# Mutating a minibinder against a bacterial pyridoxamine 5'-phosphate oxidase N-terminal domain-containing protein

Target sequence: MDENIGQKIRALVREQFTCVLATASENRPHCSLMAYATNSSCDEIYLMTLTESRKYKNMCENPAVSLLIDTRRDRLKSDYAGTMALTVSGRFDKIIDDAEKERIRKELSRKHPGLKDFFLNPKLEPVKIIIESYLLLEGPVRAHYKTISEL

Starting binder sequence: MSPRKRSYARAVDLAVEIQRGTALERDGKLTDADRRRRERAQREILAVPFVSFDSLILLMNIVQ

Structure prediction before any mutation:
Amino acid sequence: MDENIGQKIRALVREQFTCVLATASENRPHCSLMAYATNSSCDEIYLMTLTESRKYKNMCENPAVSLLIDTRRDRLKSDYAGTMALTVSGRFDKIIDDAEKERIRKELSRKHPGLKDFFLNPKLEPVKIIIESYLLLEGPVRAHYKTISEL
Amino acid sequence: MSPRKRSYARAVDLAVEIQRGTALERDGKLTDADRRRRERAQREILAVPFVSFDSLILLMNIVQ
């Protein structure tokens, strides 16, 4: 049972392309539509942003973040029973190592080839989110909470 | 630099200019000159060749 949920979570994270990122500073939340990528173990989320952006300033002041990944766009309009929504709790971890920044740019470009030339622009900065937990909602009533160590 | 790469670089510059104007507006510091500069950038970014509409939507969100 728990192995099945972990496999569903990893599959969802690998298969979807965009998320909603929630950041906050001084009790004021900010939501952004983001293209993302992940690593092979699905314990990190990679994004690209502008360091002057509100989300980046928020993350520097408060590293606690949440992301929503869901299957709304994959489902036919009247079929909600197969819908999955995944809330990801994690923290911003500022990247210092230039080699790590380059690996993350490559992962983002590989998953989003249409955005490659944006991701290579030096004005944009890669962002790493360390995942702490997942909450998976399946259909109307099923909820599964997993910490990253349980996956 | 290839024409595609120049277009993408220009799209980023215009997106950053638009974001700058939006931040000024949020802070109550947007002058009439800044407003006109942002409006020009909004028109110009739509005319940049080789950049798909979907890519532009994501870029505009990325910079906010």

All structures and binding effects described here are computational predictions, with no experimental measurement behind them.

## V12H, D13W, L58W, I62W

In the binder's helix 1, V12 rests against target F118, N121 and K123, and D13 forms a salt bridge with K123. In helix 3, L58 contacts target L33 and L115, and I62 contacts T49 and L124. Mutating all four is computed to be strongly unfavorable, so the starting design remains the parent sequence. The mutant has no reliable placement, possibly because bulky rings crowd the interface.

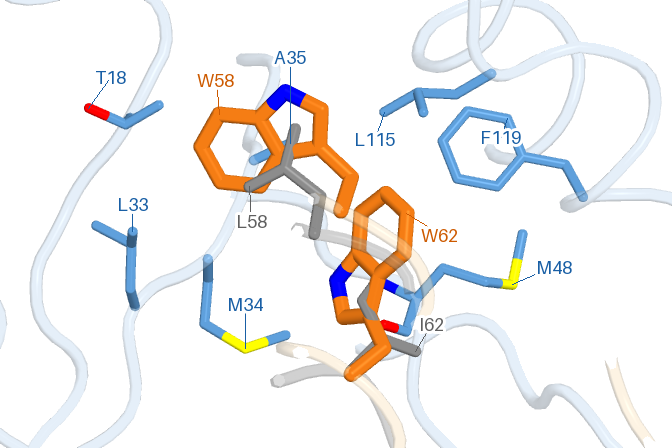
I62W and L58W near target L33, M48, L115 and F119, with old side chains gray, new ones orange and target residues blue. Throughout, dashed lines are the polar contacts of just the one model drawn; a bond that most other predictions lack is treated as absent in the text.

## Y8M

Binder Y8, in helix 1, lies against target D117 and F118. Methionine here is predicted to be harmful and is not kept. The binding mode becomes uncertain, which suggests that a flexible chain cannot replace the broad aromatic ring beside F118.

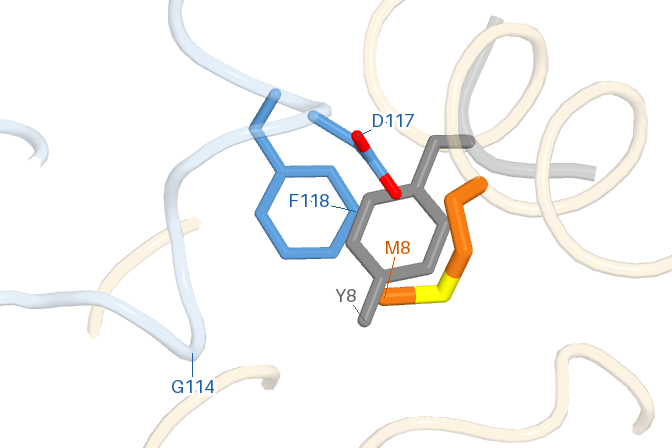
Y8M with target G114, D117 and F118.

## V12T, D13W, N61V

Binder V12 covers target F118, D13 pairs with K123, and N61 in helix 3 touches L33 while its backbone hydrogen-bonds to K55. The combination is predicted to be very harmful and is dropped. No dependable complex emerges. Added polarity at 12, the missing charge at 13 or valine's poor helix propensity at 61 could each contribute.

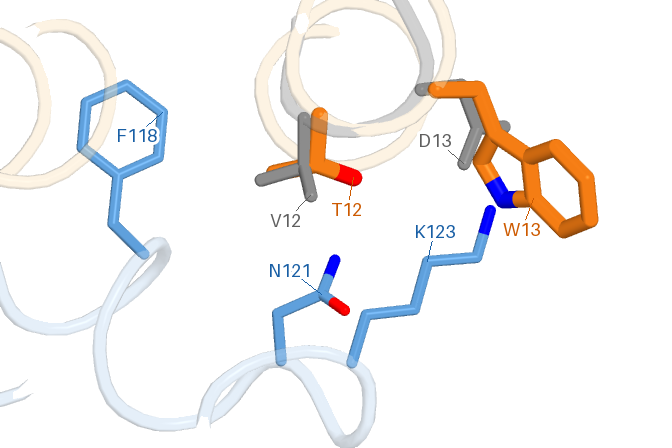
D13W and V12T laid onto the parent's pose, near target F118, N121 and K123.

## V12D, S55M, L58I, I62Q

Binder S55, in helix 3, hydrogen-bonds to the backbone of target G114 and touches F118, while V12, L58 and I62 supply nonpolar contacts. A strongly unfavorable effect is computed, leaving the parent sequence unchanged. The mutant's position is unresolved; aspartate and glutamine may be costly to bury where hydrocarbon side chains sat.

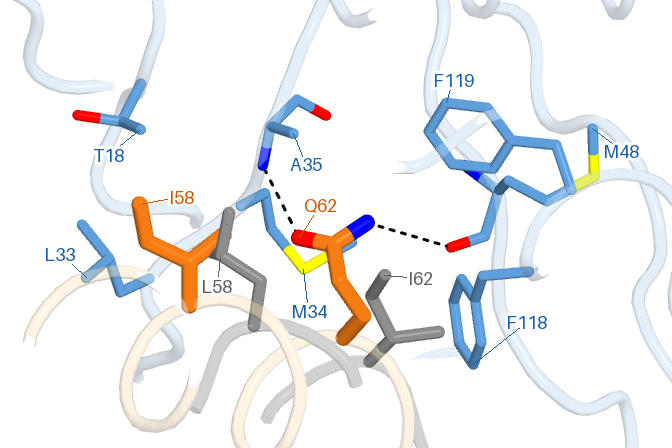
I62Q and L58I near target L33, M48, F118 and F119.

## Y8E, A9L, V12T, L59R

Binder Y8, V12 and helix 3 residue L59 all meet target F118, and A9 grazes N121. This set is computed to be unfavorable and is discarded. With no trustworthy pose, the cause is open, but charged and polar groups probably suit F118 poorly, and target D117 might repel E8.

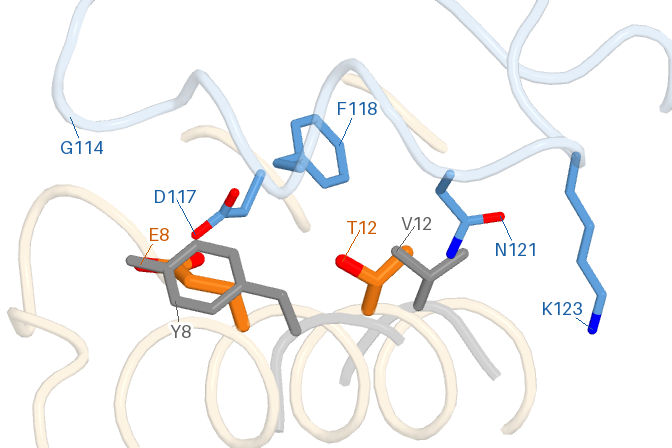
V12T and Y8E near target D117, F118, N121 and K123.

## R4N

Near the start of helix 1, binder R4 forms a salt bridge with target D117. The mutation is predicted to be harmful, so arginine stays. The mutant cannot be placed with confidence. Asparagine is short and neutral, and presumably gives up an attraction that helps orient this parent.

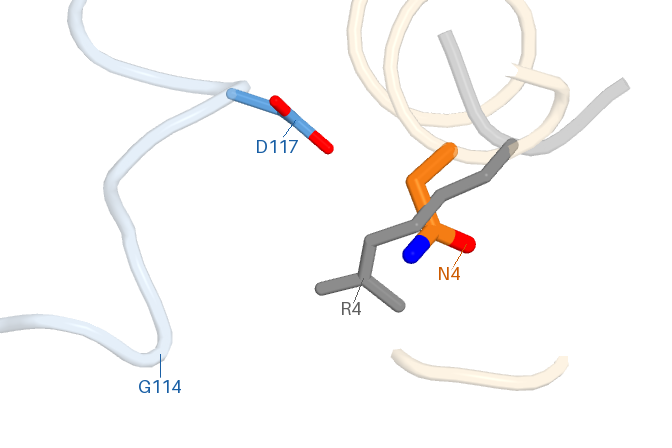
R4N with target G114 and D117.

## V12I, L56A, Q64A

Binder V12 sits on target F118, which L56 in helix 3 only brushes, and terminal Q64 makes a backbone-to-backbone hydrogen bond with target R54. Together the mutations are computed to be unfavorable and are not retained. The pose is uncertain, and the original contacts offer little explanation, since isoleucine is a conservative change and alanine keeps the backbone groups.

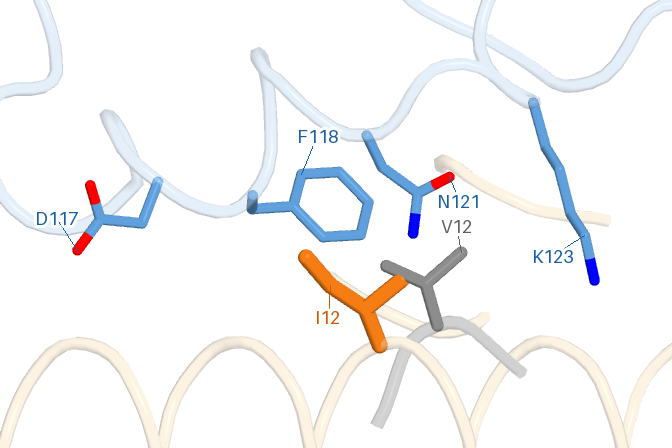
V12I beside target D117, F118, N121 and K123.

## A11L, V12I, V51I, V63Q

Binder A11, V12 and loop residue V51 cluster around target F118, while V63 in helix 3 rests on L50. The predicted effect is very harmful, and the parent sequence stands. No convincing arrangement is found. Enlarging three neighbors may overfill the space around F118, and glutamine offers L50 a more polar partner.

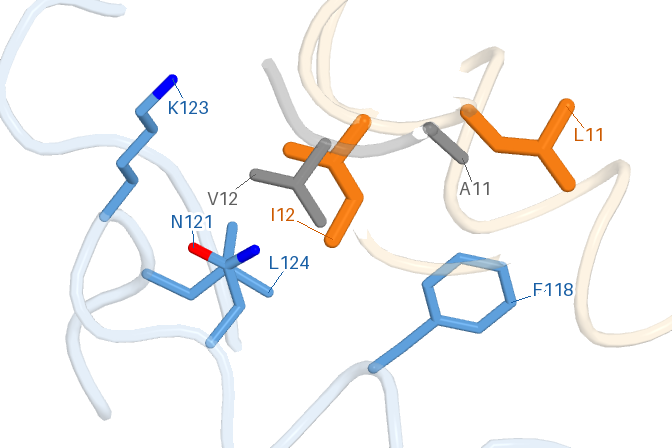
V12I and A11L near target F118, N121, K123 and L124.

## A11W, V12S, L59Y

Binder A11, V12 and L59 each contact the ring of target F118. Their replacement is computed to be strongly unfavorable and is set aside. The complex is poorly defined, perhaps because tryptophan and tyrosine take up room that F118 needs, while serine removes nonpolar surface.

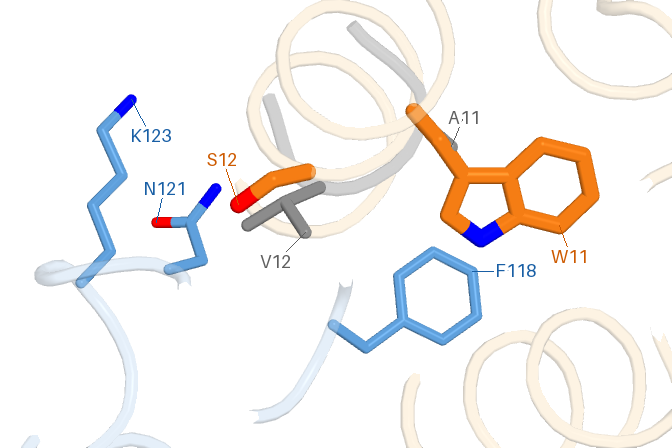
V12S and A11W laid onto the parent's pose, near target F118, N121 and K123.

## I62L

Binder I62 contacts target T49 and L124, and its backbone hydrogen-bonds to T49 and K55. Leucine is predicted to be harmful, and I62 is kept. The mutant lacks a settled pose. Because these side chains match in size and are both nonpolar, the position of the branch probably matters.

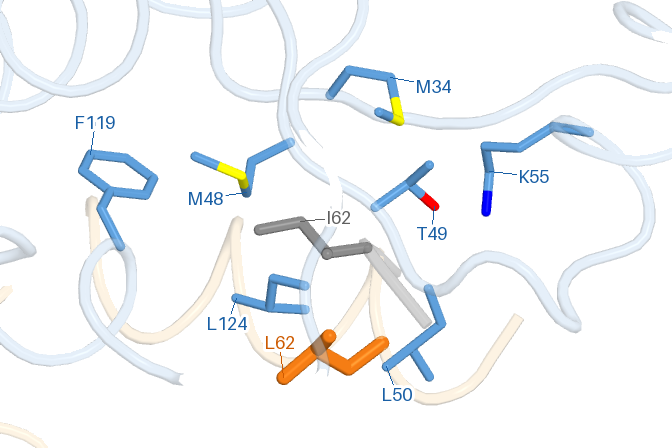
I62L among target M48, T49, K55, F119 and L124.

## A9E, D13E, I62M

Binder A9 lightly touches target N121, D13 pairs with K123, and I62 lies against T49 and L124. This mutant is computed to be strongly favorable and becomes the parent sequence.

M62 now contacts target M48 and F119 and retains the backbone hydrogen bonds. E9 and E13 only graze N121 and K123, so the salt bridge is gone, as is the bond from binder S55 to target G114. Unbranched methionine may reach a nonpolar recess that leucine fits poorly, although this mutant does not separate its effect from those of the glutamates.

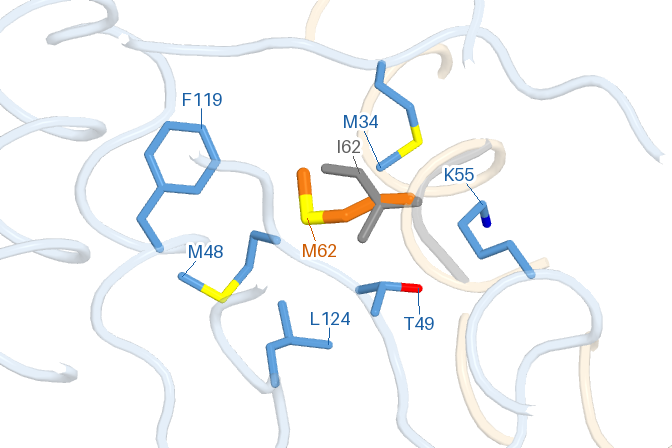
I62M among target M48, T49, K55, F119 and L124.

## E13Q, Q19Y, L59G

Binder E13 skims target K123, and L59 contacts F118. Q19, in helix 1, lies on target L50 and hydrogen-bonds to the E52 backbone. The three mutations are predicted to be very harmful and are not adopted. Placement becomes unreliable. Tyrosine may be unable to reproduce the amide's bond, and glycine both uncovers F118 and tends to loosen helices.

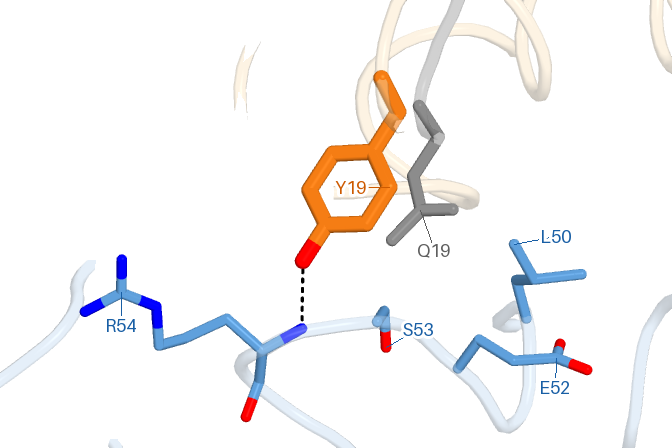
Q19Y near target L50, E52, S53 and R54.

## Q19N

Here only binder Q19, the partner of target L50 and E52, changes. Shortening it is computed to be strongly unfavorable, so glutamine remains. N19 makes no persistent target contact, and binder V12 loses its contact with K123. Asparagine has the same amide with one methylene fewer, so reach appears to be essential.

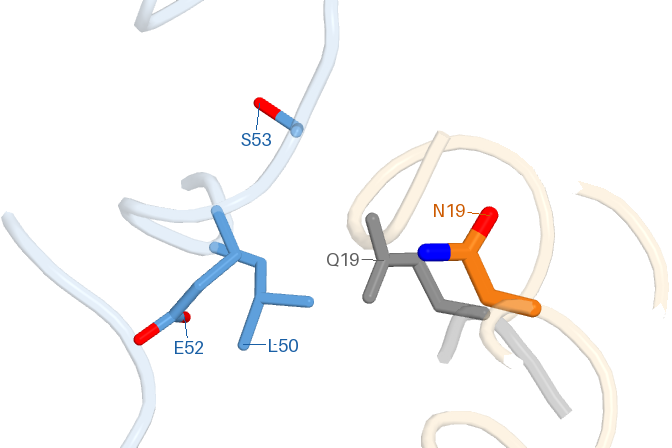
Q19N with target L50, E52 and S53.

## R26Y, L58I, M62K

Binder R26, in helix 1, lies against target R54 despite their like charges. L58 meets target L33 and L115, and M62 meets M48 and F119. A very harmful effect is predicted, and the parent sequence is retained. No credible pose results. Any relief of repulsion at 26 may be outweighed by burying lysine's charge at 62 or moving the branch at 58.

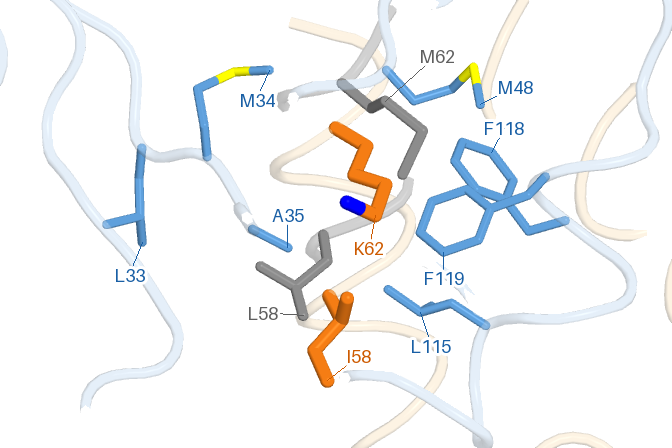
M62K and L58I near target L33, M48, L115 and F119.

## I57R

Binder I57, in helix 3, has no lasting contact with the target. Arginine is predicted to be helpful and enters the parent sequence.

R57 itself only brushes target L33, but its neighbors adjust. Binder N61 gains a hydrogen bond to the L33 backbone. M62 gains contact with target F118 and a backbone-to-backbone bond with L50, while losing its bond to K55. The benefit may therefore be indirect, with a more soluble, helix-friendly residue letting helix 3 settle differently.

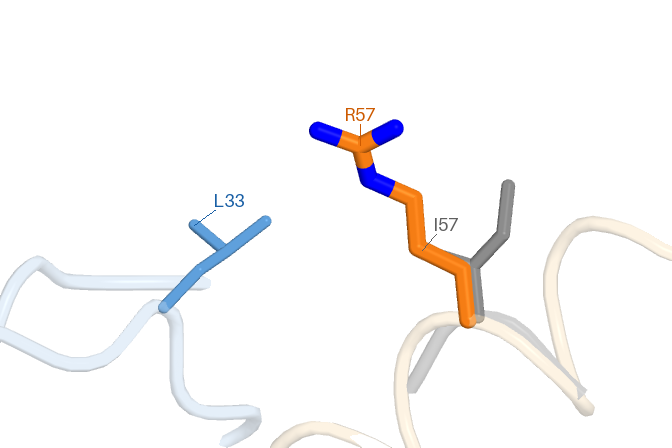
I57R beside target L33.

## Q64L

Binder Q64 hydrogen-bonds through its backbone to the backbone of target R54. Leucine is predicted to be harmless, with essentially no change, and the parent sequence keeps Q64. L64 makes the same bond, as expected for an interaction that does not involve the side chain.

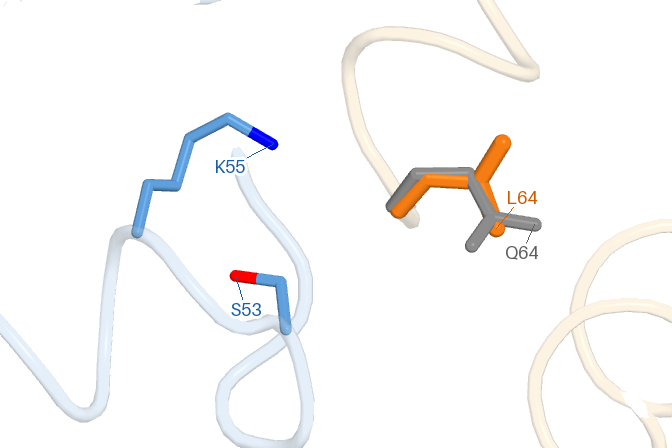
Q64L near target S53 and K55.

## E9A, F53R, N61G, Q64L

Binder E9 grazes target N121, and F53 in helix 3 has no regular target partner. N61 touches target L33 and hydrogen-bonds to its backbone and to K55, while Q64 bonds to the R54 backbone. The set is computed to be favorable and is carried forward.

A9 still grazes N121, binder R53 stays clear of the target, and L64 keeps its bond. G61 retains only the backbone bond to K55, and binder V12 loses a contact with target L124. These contacts do not explain the gain. Since Q64L alone is neutral, the other mutations probably contribute, perhaps by replacing an exposed phenylalanine or easing the backbone at 61.

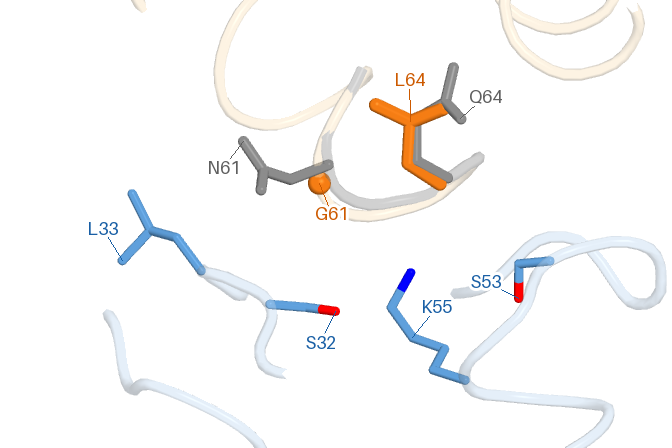
N61G and Q64L near target S32, L33, S53 and K55.

## The final design and what the target wants

The best design overall carries D13E, F53R, I57R, N61G, I62M and Q64L. It is predicted to be a large improvement on the start, with a confidently modelled interface.

Final binder sequence: MSPRKRSYARAVELAVEIQRGTALERDGKLTDADRRRRERAQREILAVPFVSRDSLRLLMGMVL

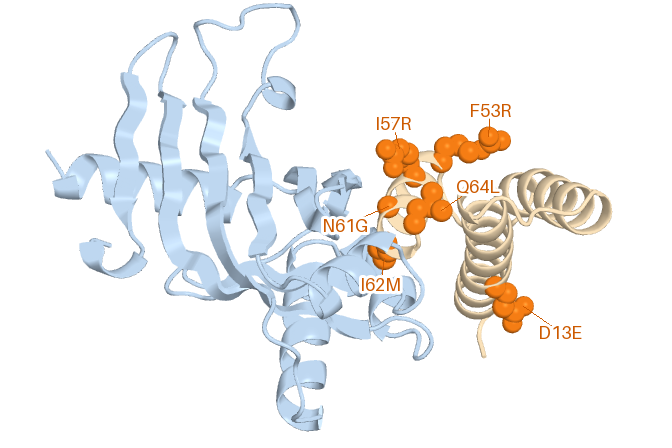
The whole final complex, with the target pale blue, the binder pale orange and side chains that differ from the start as orange spheres.

The predictions favor a close-fitting, largely nonpolar surround for target F118, built from binder Y8, A11, V12, V51, L59 and M62. Position 8 prefers its aromatic ring to methionine. Every mutant altering 11, 12, 51 or 59 fares worse, though always alongside other mutations.

At binder position 62, the favored side chain is flexible, nonpolar methionine, which reaches target M48 and F119. Leucine in place of the original isoleucine is unfavorable, as are combinations containing tryptophan, glutamine or lysine. Binder L58 covers target L115, and V16 and V63 cover L50.

The favored polar features are full-length Q19 reaching the target E52 backbone, arginine at 57 beside L33, and backbone bonds from binder 61, 62 and 64 to target K55, L50 and R54. Position 64 accepts glutamine or leucine, and the original salt bridge at 13 appears dispensable. R4 is preferred over asparagine in the starting design, although binder K5 and Y8 are the residues contacting target D117 in the final model. The predictions argue against shortening Q19, crowding F118, or placing charges on the nonpolar patches.